Substitutions in a minibinder against a PepSY domain-containing protein

The target is a PepSY domain-containing protein from Actinomycetes.

Target sequence: MFGRRAWEPAIATILLVHIKRVSSDGLTPTREWSADVTRADGSVRRAKIDEPRWVTDFWPPDAGAVVKVEVDPRTGAVRFDVKNDPQLSLRGQEKLRAEQFKRSLDD

Starting binder sequence: QTYKQRMAQRLRREVNELFPQMVKAFGAGDVARGQRLADEAARKWDRVADDRGDPMSALRLENRLRNVLQRHAQQ

Here is the predicted structure of the unmutated complex.
Amino acid sequence: MFGRRAWEPAIATILLVHIKRVSSDGLTPTREWSADVTRADGSVRRAKIDEPRWVTDFWPPDAGAVVKVEVDPRTGAVRFDVKNDPQLSLRGQEKLRAEQFKRSLDD
Amino acid sequence: QTYKQRMAQRLRREVNELFPQMVKAFGAGDVARGQRLADEAARKWDRVADDRGDPMSALRLENRLRNVLQRHAQQ
């Protein structure tokens, strides 16, 4: 409650993924996403979203993805909501793929 | 360790060994060789995707392949 940032839920439509740099071994990119961010009031703003710094379970979204983000209402900063969007994590991807396979059997 | 776990471990090692070669090939502009190595990794990765010993390891390898191919697509 005291001094905590209140991040607001929002939805990002990913437009572009840009690689800012790559590790010396060529295997680990640092990325920046360009997205249209739709807030709860329906307003839409173009924003950049940085690579999550300490997330080891991150599944980077491709262009065209619609994903959950959070917005800092004081600064306008946007971050991926990796905890609450299964599209954005390896564990979430496992679950989504299992559900997709189950639905394919039902069709 | 079971047979399936040992096979998955070997396939993961083989795929991991392809990544430096992919990076080197693409960095040198040898796109044909880079693509052949990526195709080989994808084939081996498909066999690991049904791995019963460590189901998350296949997703980790897939994510690494995506990262390398994304870099190549932007070069």

Nothing here was measured; all structures and effects on binding are computed predictions.

The first variant makes Val23Leu + Asn67Arg in the starting binder, the initial reference, and predicted binding is greatly reduced. In the reference, binder Val23 in the first helix rests against target Gly26, while Asn67 in the third helix lies on target Pro29 and hydrogen-bonds to Arg31. The variant cannot be placed reliably on the target. A long, positive arginine beside target Arg31 could cause crowding and repulsion, but its effect cannot be separated from that of Leu23. Neither substitution is kept.

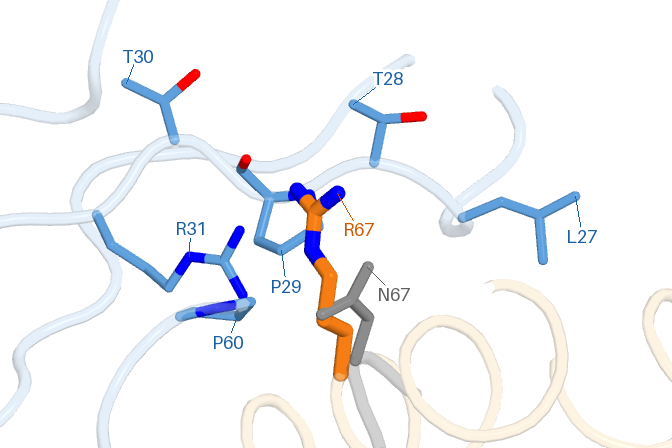
Asn67Arg overlaid on the reference pose near target Pro29 and Arg31, with the old side chain gray, the new one orange and target residues blue. Throughout, dashed lines are the polar contacts of just the one model drawn; a bond that most other predictions lack is treated as absent in the text.

With Arg60Leu, predicted binding is essentially unchanged. Binder Arg60, in the third helix, only grazes target Leu90, whereas the leucine settles against it. Pairing nonpolar side chains is chemically reasonable, but this added contact brings no clear benefit, and the reference keeps its arginine.

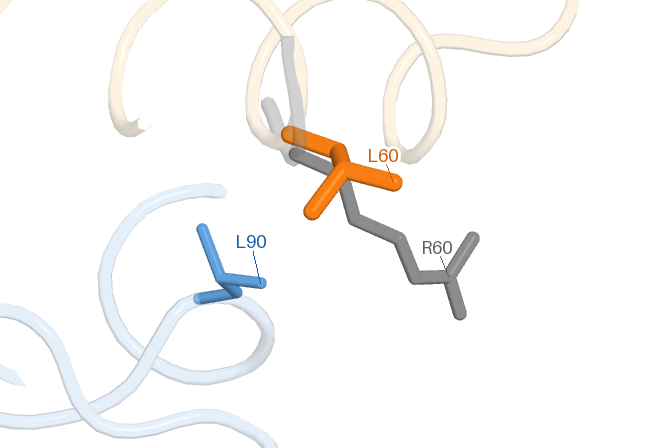
Arg60Leu beside target Leu90.

Leu59Phe sharply decreases predicted affinity. From the third helix, binder Leu59 nestles among target Trp59, Leu90, Glu94 and Arg97, where nonpolar groups and the carbon stems of charged side chains can shelter it. With phenylalanine, the binding pose becomes uncertain. The rigid ring is probably too bulky for this space, even though it is hydrophobic. Leucine stays.

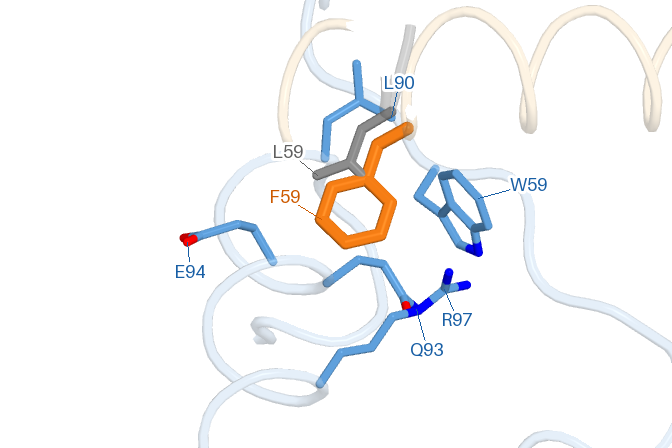
Leu59Phe among target Trp59, Leu90, Gln93, Glu94 and Arg97.

The pair Glu62Lys + Arg64Pro is expected to hurt binding severely. Both positions lie in the binder's third helix, where Glu62 leans on target Trp59 and forms a salt bridge with Arg97, and Arg64 just brushes target Leu27. No dependable pose emerges for the variant. Lysine would turn a charge attraction into repulsion, and proline could distort the helix, so either might be responsible. The pair is dropped.

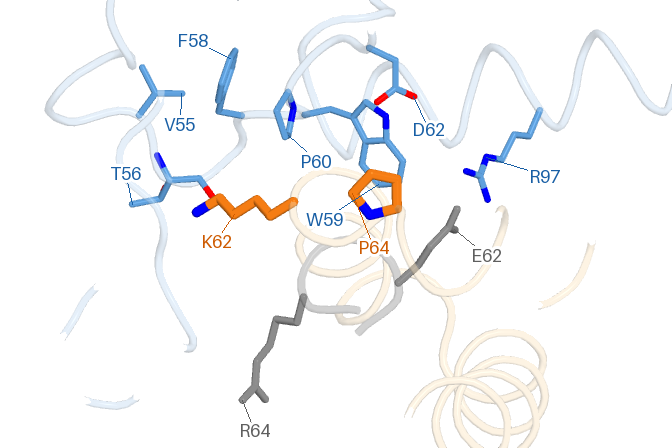
Glu62Lys + Arg64Pro overlaid on the reference pose, with target Phe58, Trp59, Asp62 and Arg97.

Arg64Pro alone also greatly reduces predicted binding. The arginine's marginal contact with target Leu27 seems too small a loss to explain why the binder no longer has a well-defined pose. The likelier cause is the backbone: proline lacks the amide hydrogen needed for helical hydrogen bonding, and here it interrupts the helix that supplies most of the interface. This substitution is enough to do the damage and is discarded, leaving the separate effect of Glu62Lys unknown.

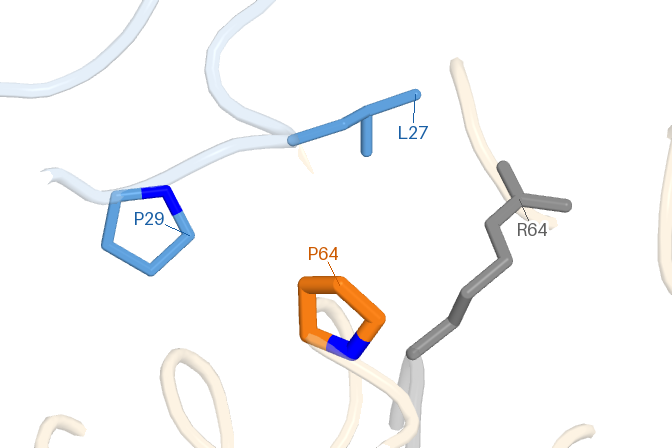
Arg64Pro overlaid on the reference pose near target Leu27 and Pro29.

For Gln70Leu, predicted affinity decreases. Binder Gln70, late in the third helix, hydrogen-bonds to target Arg31. Leucine lies against target Ile19 and Arg31 but has no polar group to accept that bond. Elsewhere, binder Asn63 loses its hydrogen bond to the backbone of target Phe58, and binder Gln74 shifts its packing from target Ile19 to His18. The new nonpolar contact apparently fails to repay the lost polar ones, and Gln70 is retained.

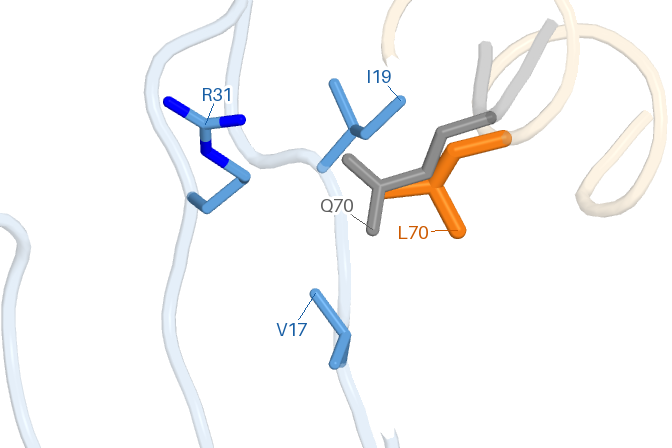
Gln70Leu with target Val17, Ile19 and Arg31.

Phe19Tyr, in the first helix, is expected to hurt binding. Binder Phe19 makes only glancing contact with target Leu27, and the tyrosine variant's placement is too uncertain to read new contacts from. The added hydroxyl may be awkward in nonpolar surroundings, though the contacts do not establish this. The reference stands.

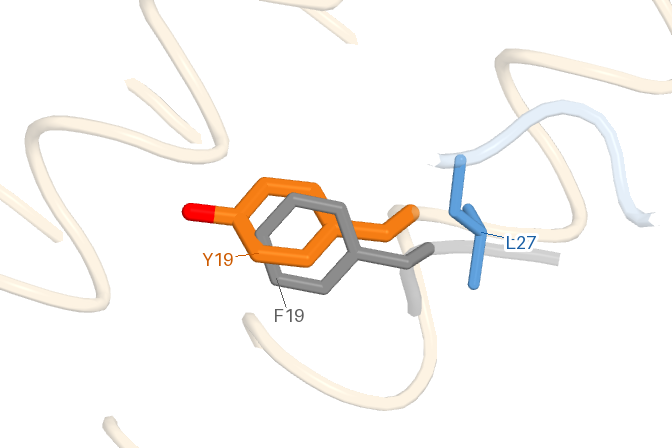
Phe19Tyr beside target Leu27.

With Phe19Leu + Arg71Ile, predicted binding is improved. Binder Leu19 skims target Leu27 much as phenylalanine does. In the third helix, Arg71 lies along target Ile19 and Val22, while its replacement sits against Val22 and Pro29. A compact hydrophobic side chain plausibly suits this nonpolar strand surface better than a flexible, charged one, but neither substitution is tested alone, so the gain belongs to the pair. This variant becomes the reference.

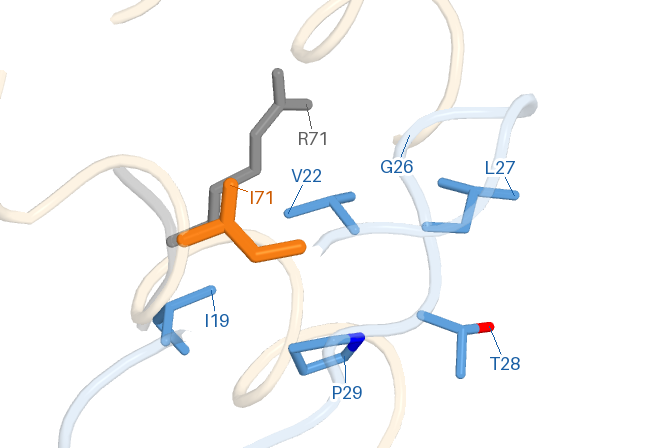
Arg71Ile near target Ile19, Val22 and Pro29.

On this new reference, Asn67Trp causes a large decrease in predicted affinity. The tryptophan still meets target Pro29, but it merely presses against Arg31 where asparagine makes a hydrogen bond. Binder Gln70 loses its own bond to target Arg31 as well. The large ring seems to disrupt the polar arrangement around that arginine, consistent with the earlier variant containing Asn67Arg. Asparagine remains.

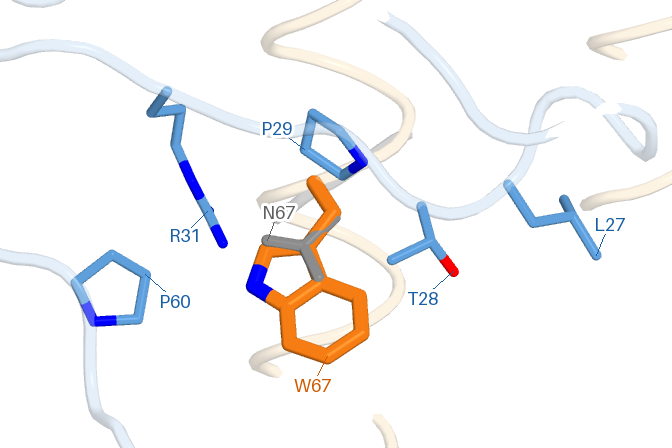
Asn67Trp with target Pro29, Arg31 and neighboring residues.

Val23His + Val68Trp is expected to hurt binding substantially. In the reference, binder Val23 touches target Gly26, and Val68 in the third helix rests on target Leu27. His23 has no lasting contact with the target, and Trp68 hardly reaches Leu27 despite its size. Small side chains may let this target loop sit close to the binder, although the two effects are not separated. Both valines stay.

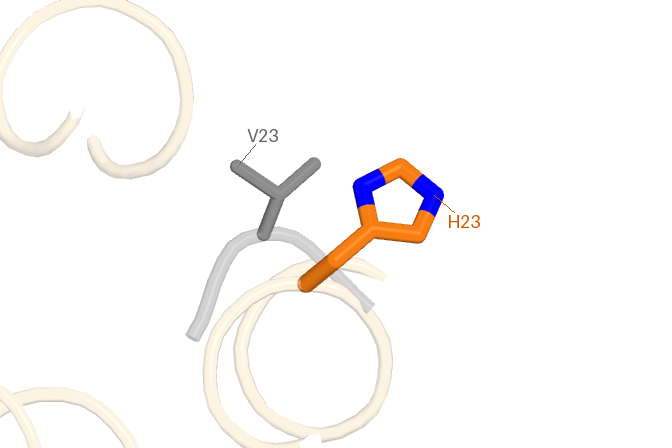
Val23His, with the reference binder overlaid on the variant's pose and no target residue close enough to draw.

Arg52Tyr increases predicted affinity. Binder Arg52, in the second helix, lies against target Phe101, whereas the tyrosine makes no persistent contact with the target. The contacts therefore do not explain the gain. Removing a positive charge from an arginine-rich binder, or altering packing within its helices, might contribute. Tyr52 joins Leu19 and Ile71 in the reference.

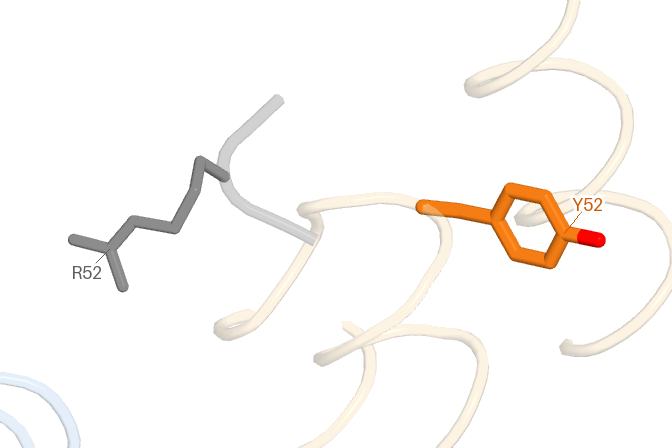
Arg52Tyr, with the preceding binder overlaid on the variant's pose and no target residue in drawing range.

Arg12Val leaves predicted binding about the same. Neither side chain at this first-helix position engages the target consistently. Elsewhere, binder Asn63 gains contact with target Leu90 and binder Val23 loses contact with target Gly26, shifts that may be minor or may cancel. Removing positive charge is evidently not always useful, and the substitution is not carried forward.

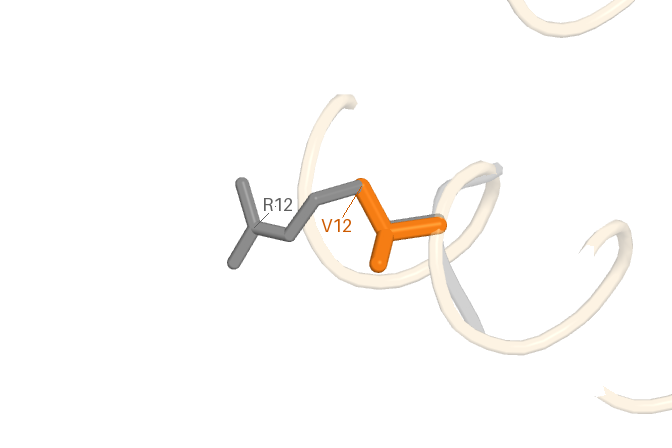
Arg12Val, with no target residue near enough to show.

With Arg60Met, predicted affinity hardly moves. Methionine, like the arginine it replaces, only brushes target Leu90. Binder Asn63 picks up contact with that same leucine, while binder Pro55 parts from target Glu94. Together with Arg60Leu, this suggests a tolerant position at the rim of the interface. Arg60 stays.

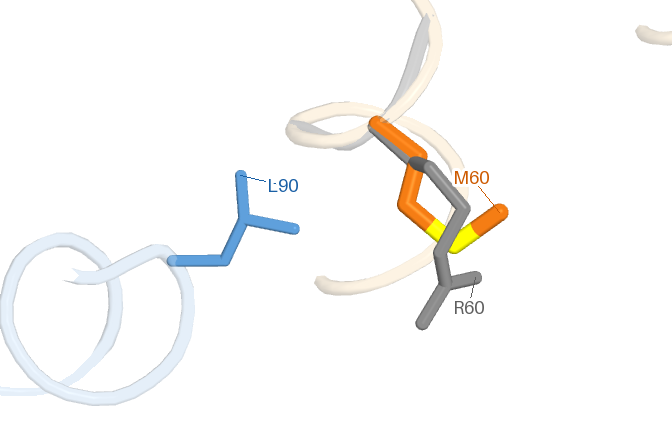
Arg60Met beside target Leu90.

Gln21Glu is expected neither to help nor to hurt appreciably. It replaces a neutral amide in the binder's first helix with a negative group of similar size. Neither residue holds a contact with the target, so the new charge presumably has no partner there. The reference is left as it is.

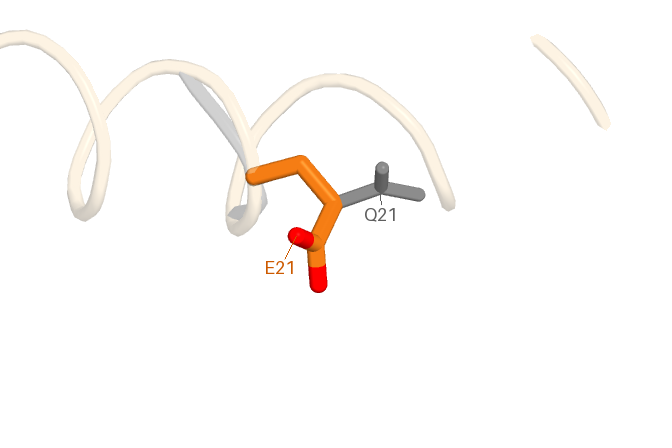
Gln21Glu, with no target residue within drawing distance.

For Asn67Phe + Gln70Val, predicted binding is strongly reduced. Both binder amides hydrogen-bond to target Arg31 in the reference, with Asn67 also touching target Pro29 and Gln70 touching target Ile19. The variant yields no trustworthy pose. Neither new side chain can accept those bonds, so the result fits the single substitutions at these positions: target Arg31 appears to need polar partners. Both amides are retained.

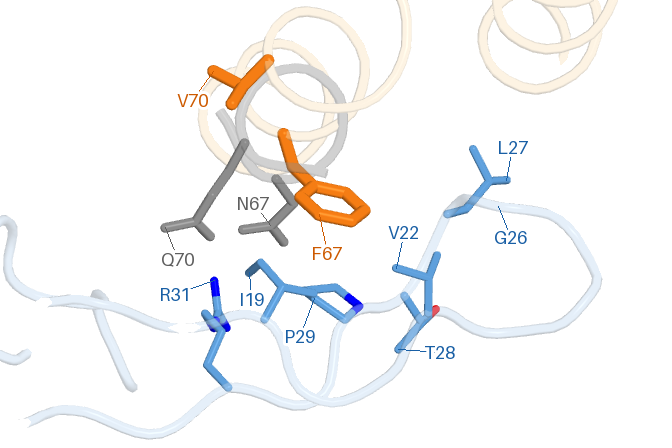
Asn67Phe + Gln70Val near target Ile19, Pro29 and Arg31.

Leu59Ile leaves predicted affinity roughly level. In the current reference, binder Leu59 contacts target Trp59, Gln93, Glu94 and Arg97. Isoleucine preserves these contacts and also reaches target Leu90, as does binder Asn63. Set beside Leu59Phe, this suggests that the site accepts different branching at the same size more readily than an aromatic ring. Leucine remains in the reference.

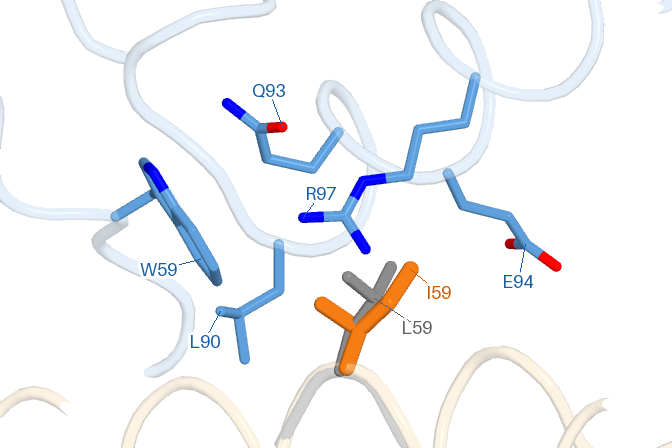
Leu59Ile among target Trp59, Leu90, Gln93, Glu94 and Arg97.

After Met56Glu, predicted binding is effectively unchanged. Binder Met56, near the start of the third helix, stretches across target Leu90, Arg91 and Glu94, while glutamate keeps only a faint contact with Glu94. The methionine's packing thus seems to contribute less than its extent suggests, perhaps because it lies at an exposed edge. The substitution is not adopted.

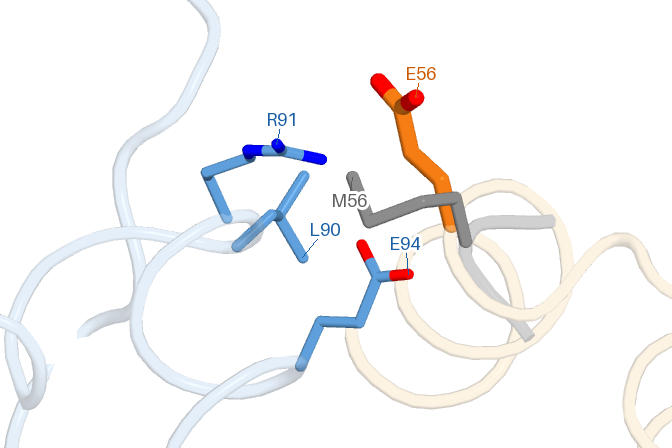
Met56Glu with target Leu90, Arg91 and Glu94.

His72Glu decreases predicted affinity. Near the end of the third helix, binder His72 hydrogen-bonds to the backbone of target Gly26, whereas glutamate finds no stable contact. Histidine can donate a hydrogen bond to a backbone carbonyl and a charged glutamate cannot, which may account for the loss. Binder Ile71 gains contact with target Ile19, and binder Gln74 bonds to the backbone of target Val17 and Ile19, but these apparently do not compensate. His72 is kept.

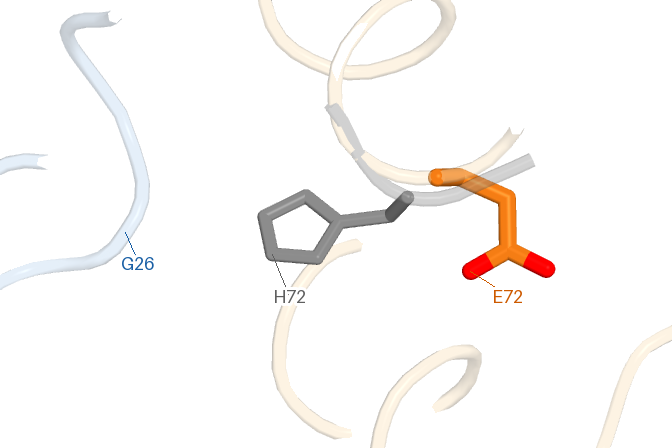
His72Glu beside target Gly26.

Trp45Ile is expected to help binding. Neither residue at this position in the binder's second helix maintains contact with the target, so the interface offers no direct explanation. The smaller hydrophobic side chain might let the helices settle together in a way that better presents the binding surface. The variant becomes the reference.

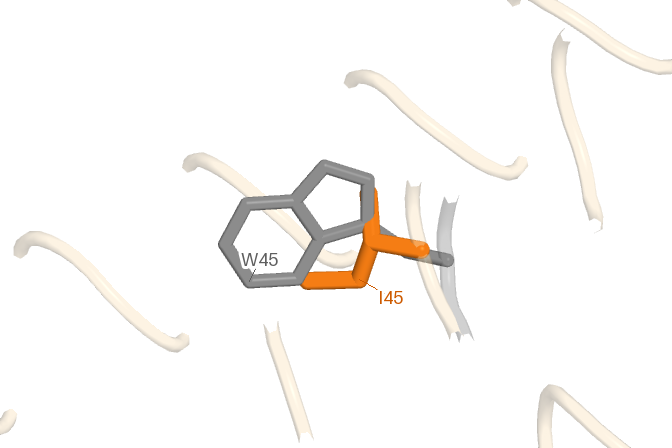
Trp45Ile, with no target residue close enough to appear.

The best design in the series carries Phe19Leu + Trp45Ile + Arg52Tyr + Arg71Ile, and its predicted binding is greatly improved over the start, with a confidently modelled interface.

Final binder sequence: QTYKQRMAQRLRREVNELLPQMVKAFGAGDVARGQRLADEAARKIDRVADDYGDPMSALRLENRLRNVLQIHAQQ

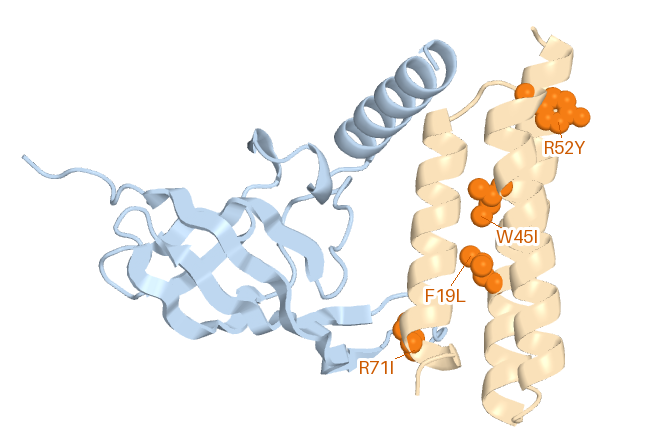
The final complex, with the target pale blue, the binder pale orange and the side chains changed by Phe19Leu + Trp45Ile + Arg52Tyr + Arg71Ile as orange spheres.

Against this target, the predictions favor an unbroken third helix carrying both aliphatic and polar side chains. Binder position 59 suits leucine or isoleucine, fitted between target Trp59 and the target helix spanning Leu90 to Arg97. Binder Glu62, Asn63 and Arg66 also gather around target Trp59. Glu62 pairs with target Arg97, Asn63 bonds to the backbone of target Phe58, and Arg66 engages the backbone of target Pro60 and the charge of Asp62. These contacts appear in both the starting and final models, though no variant isolates their worth.

Farther along, the predictions favor asparagine at binder position 67 and glutamine at 70 as hydrogen-bond partners for target Arg31, and histidine at 72 for the backbone of target Gly26. Compact nonpolar residues complete the surface, with binder Val23 and Val68 against target Gly26 and Leu27, and binder Ile71 against target Val22, Thr28 and Pro29. Support for these, and for binder Leu19, comes only from paired substitutions. Away from direct contact, Ile45 and Tyr52 are favored for reasons that remain uncertain, while binder positions 12, 21, 56 and 60 tolerate the replacements tried. The changes predicted to be worth avoiding are proline within the binding helix, aromatic bulk at 59 or 67, tyrosine at 19, glutamate at 72, and nonpolar replacements for the amides that meet target Arg31.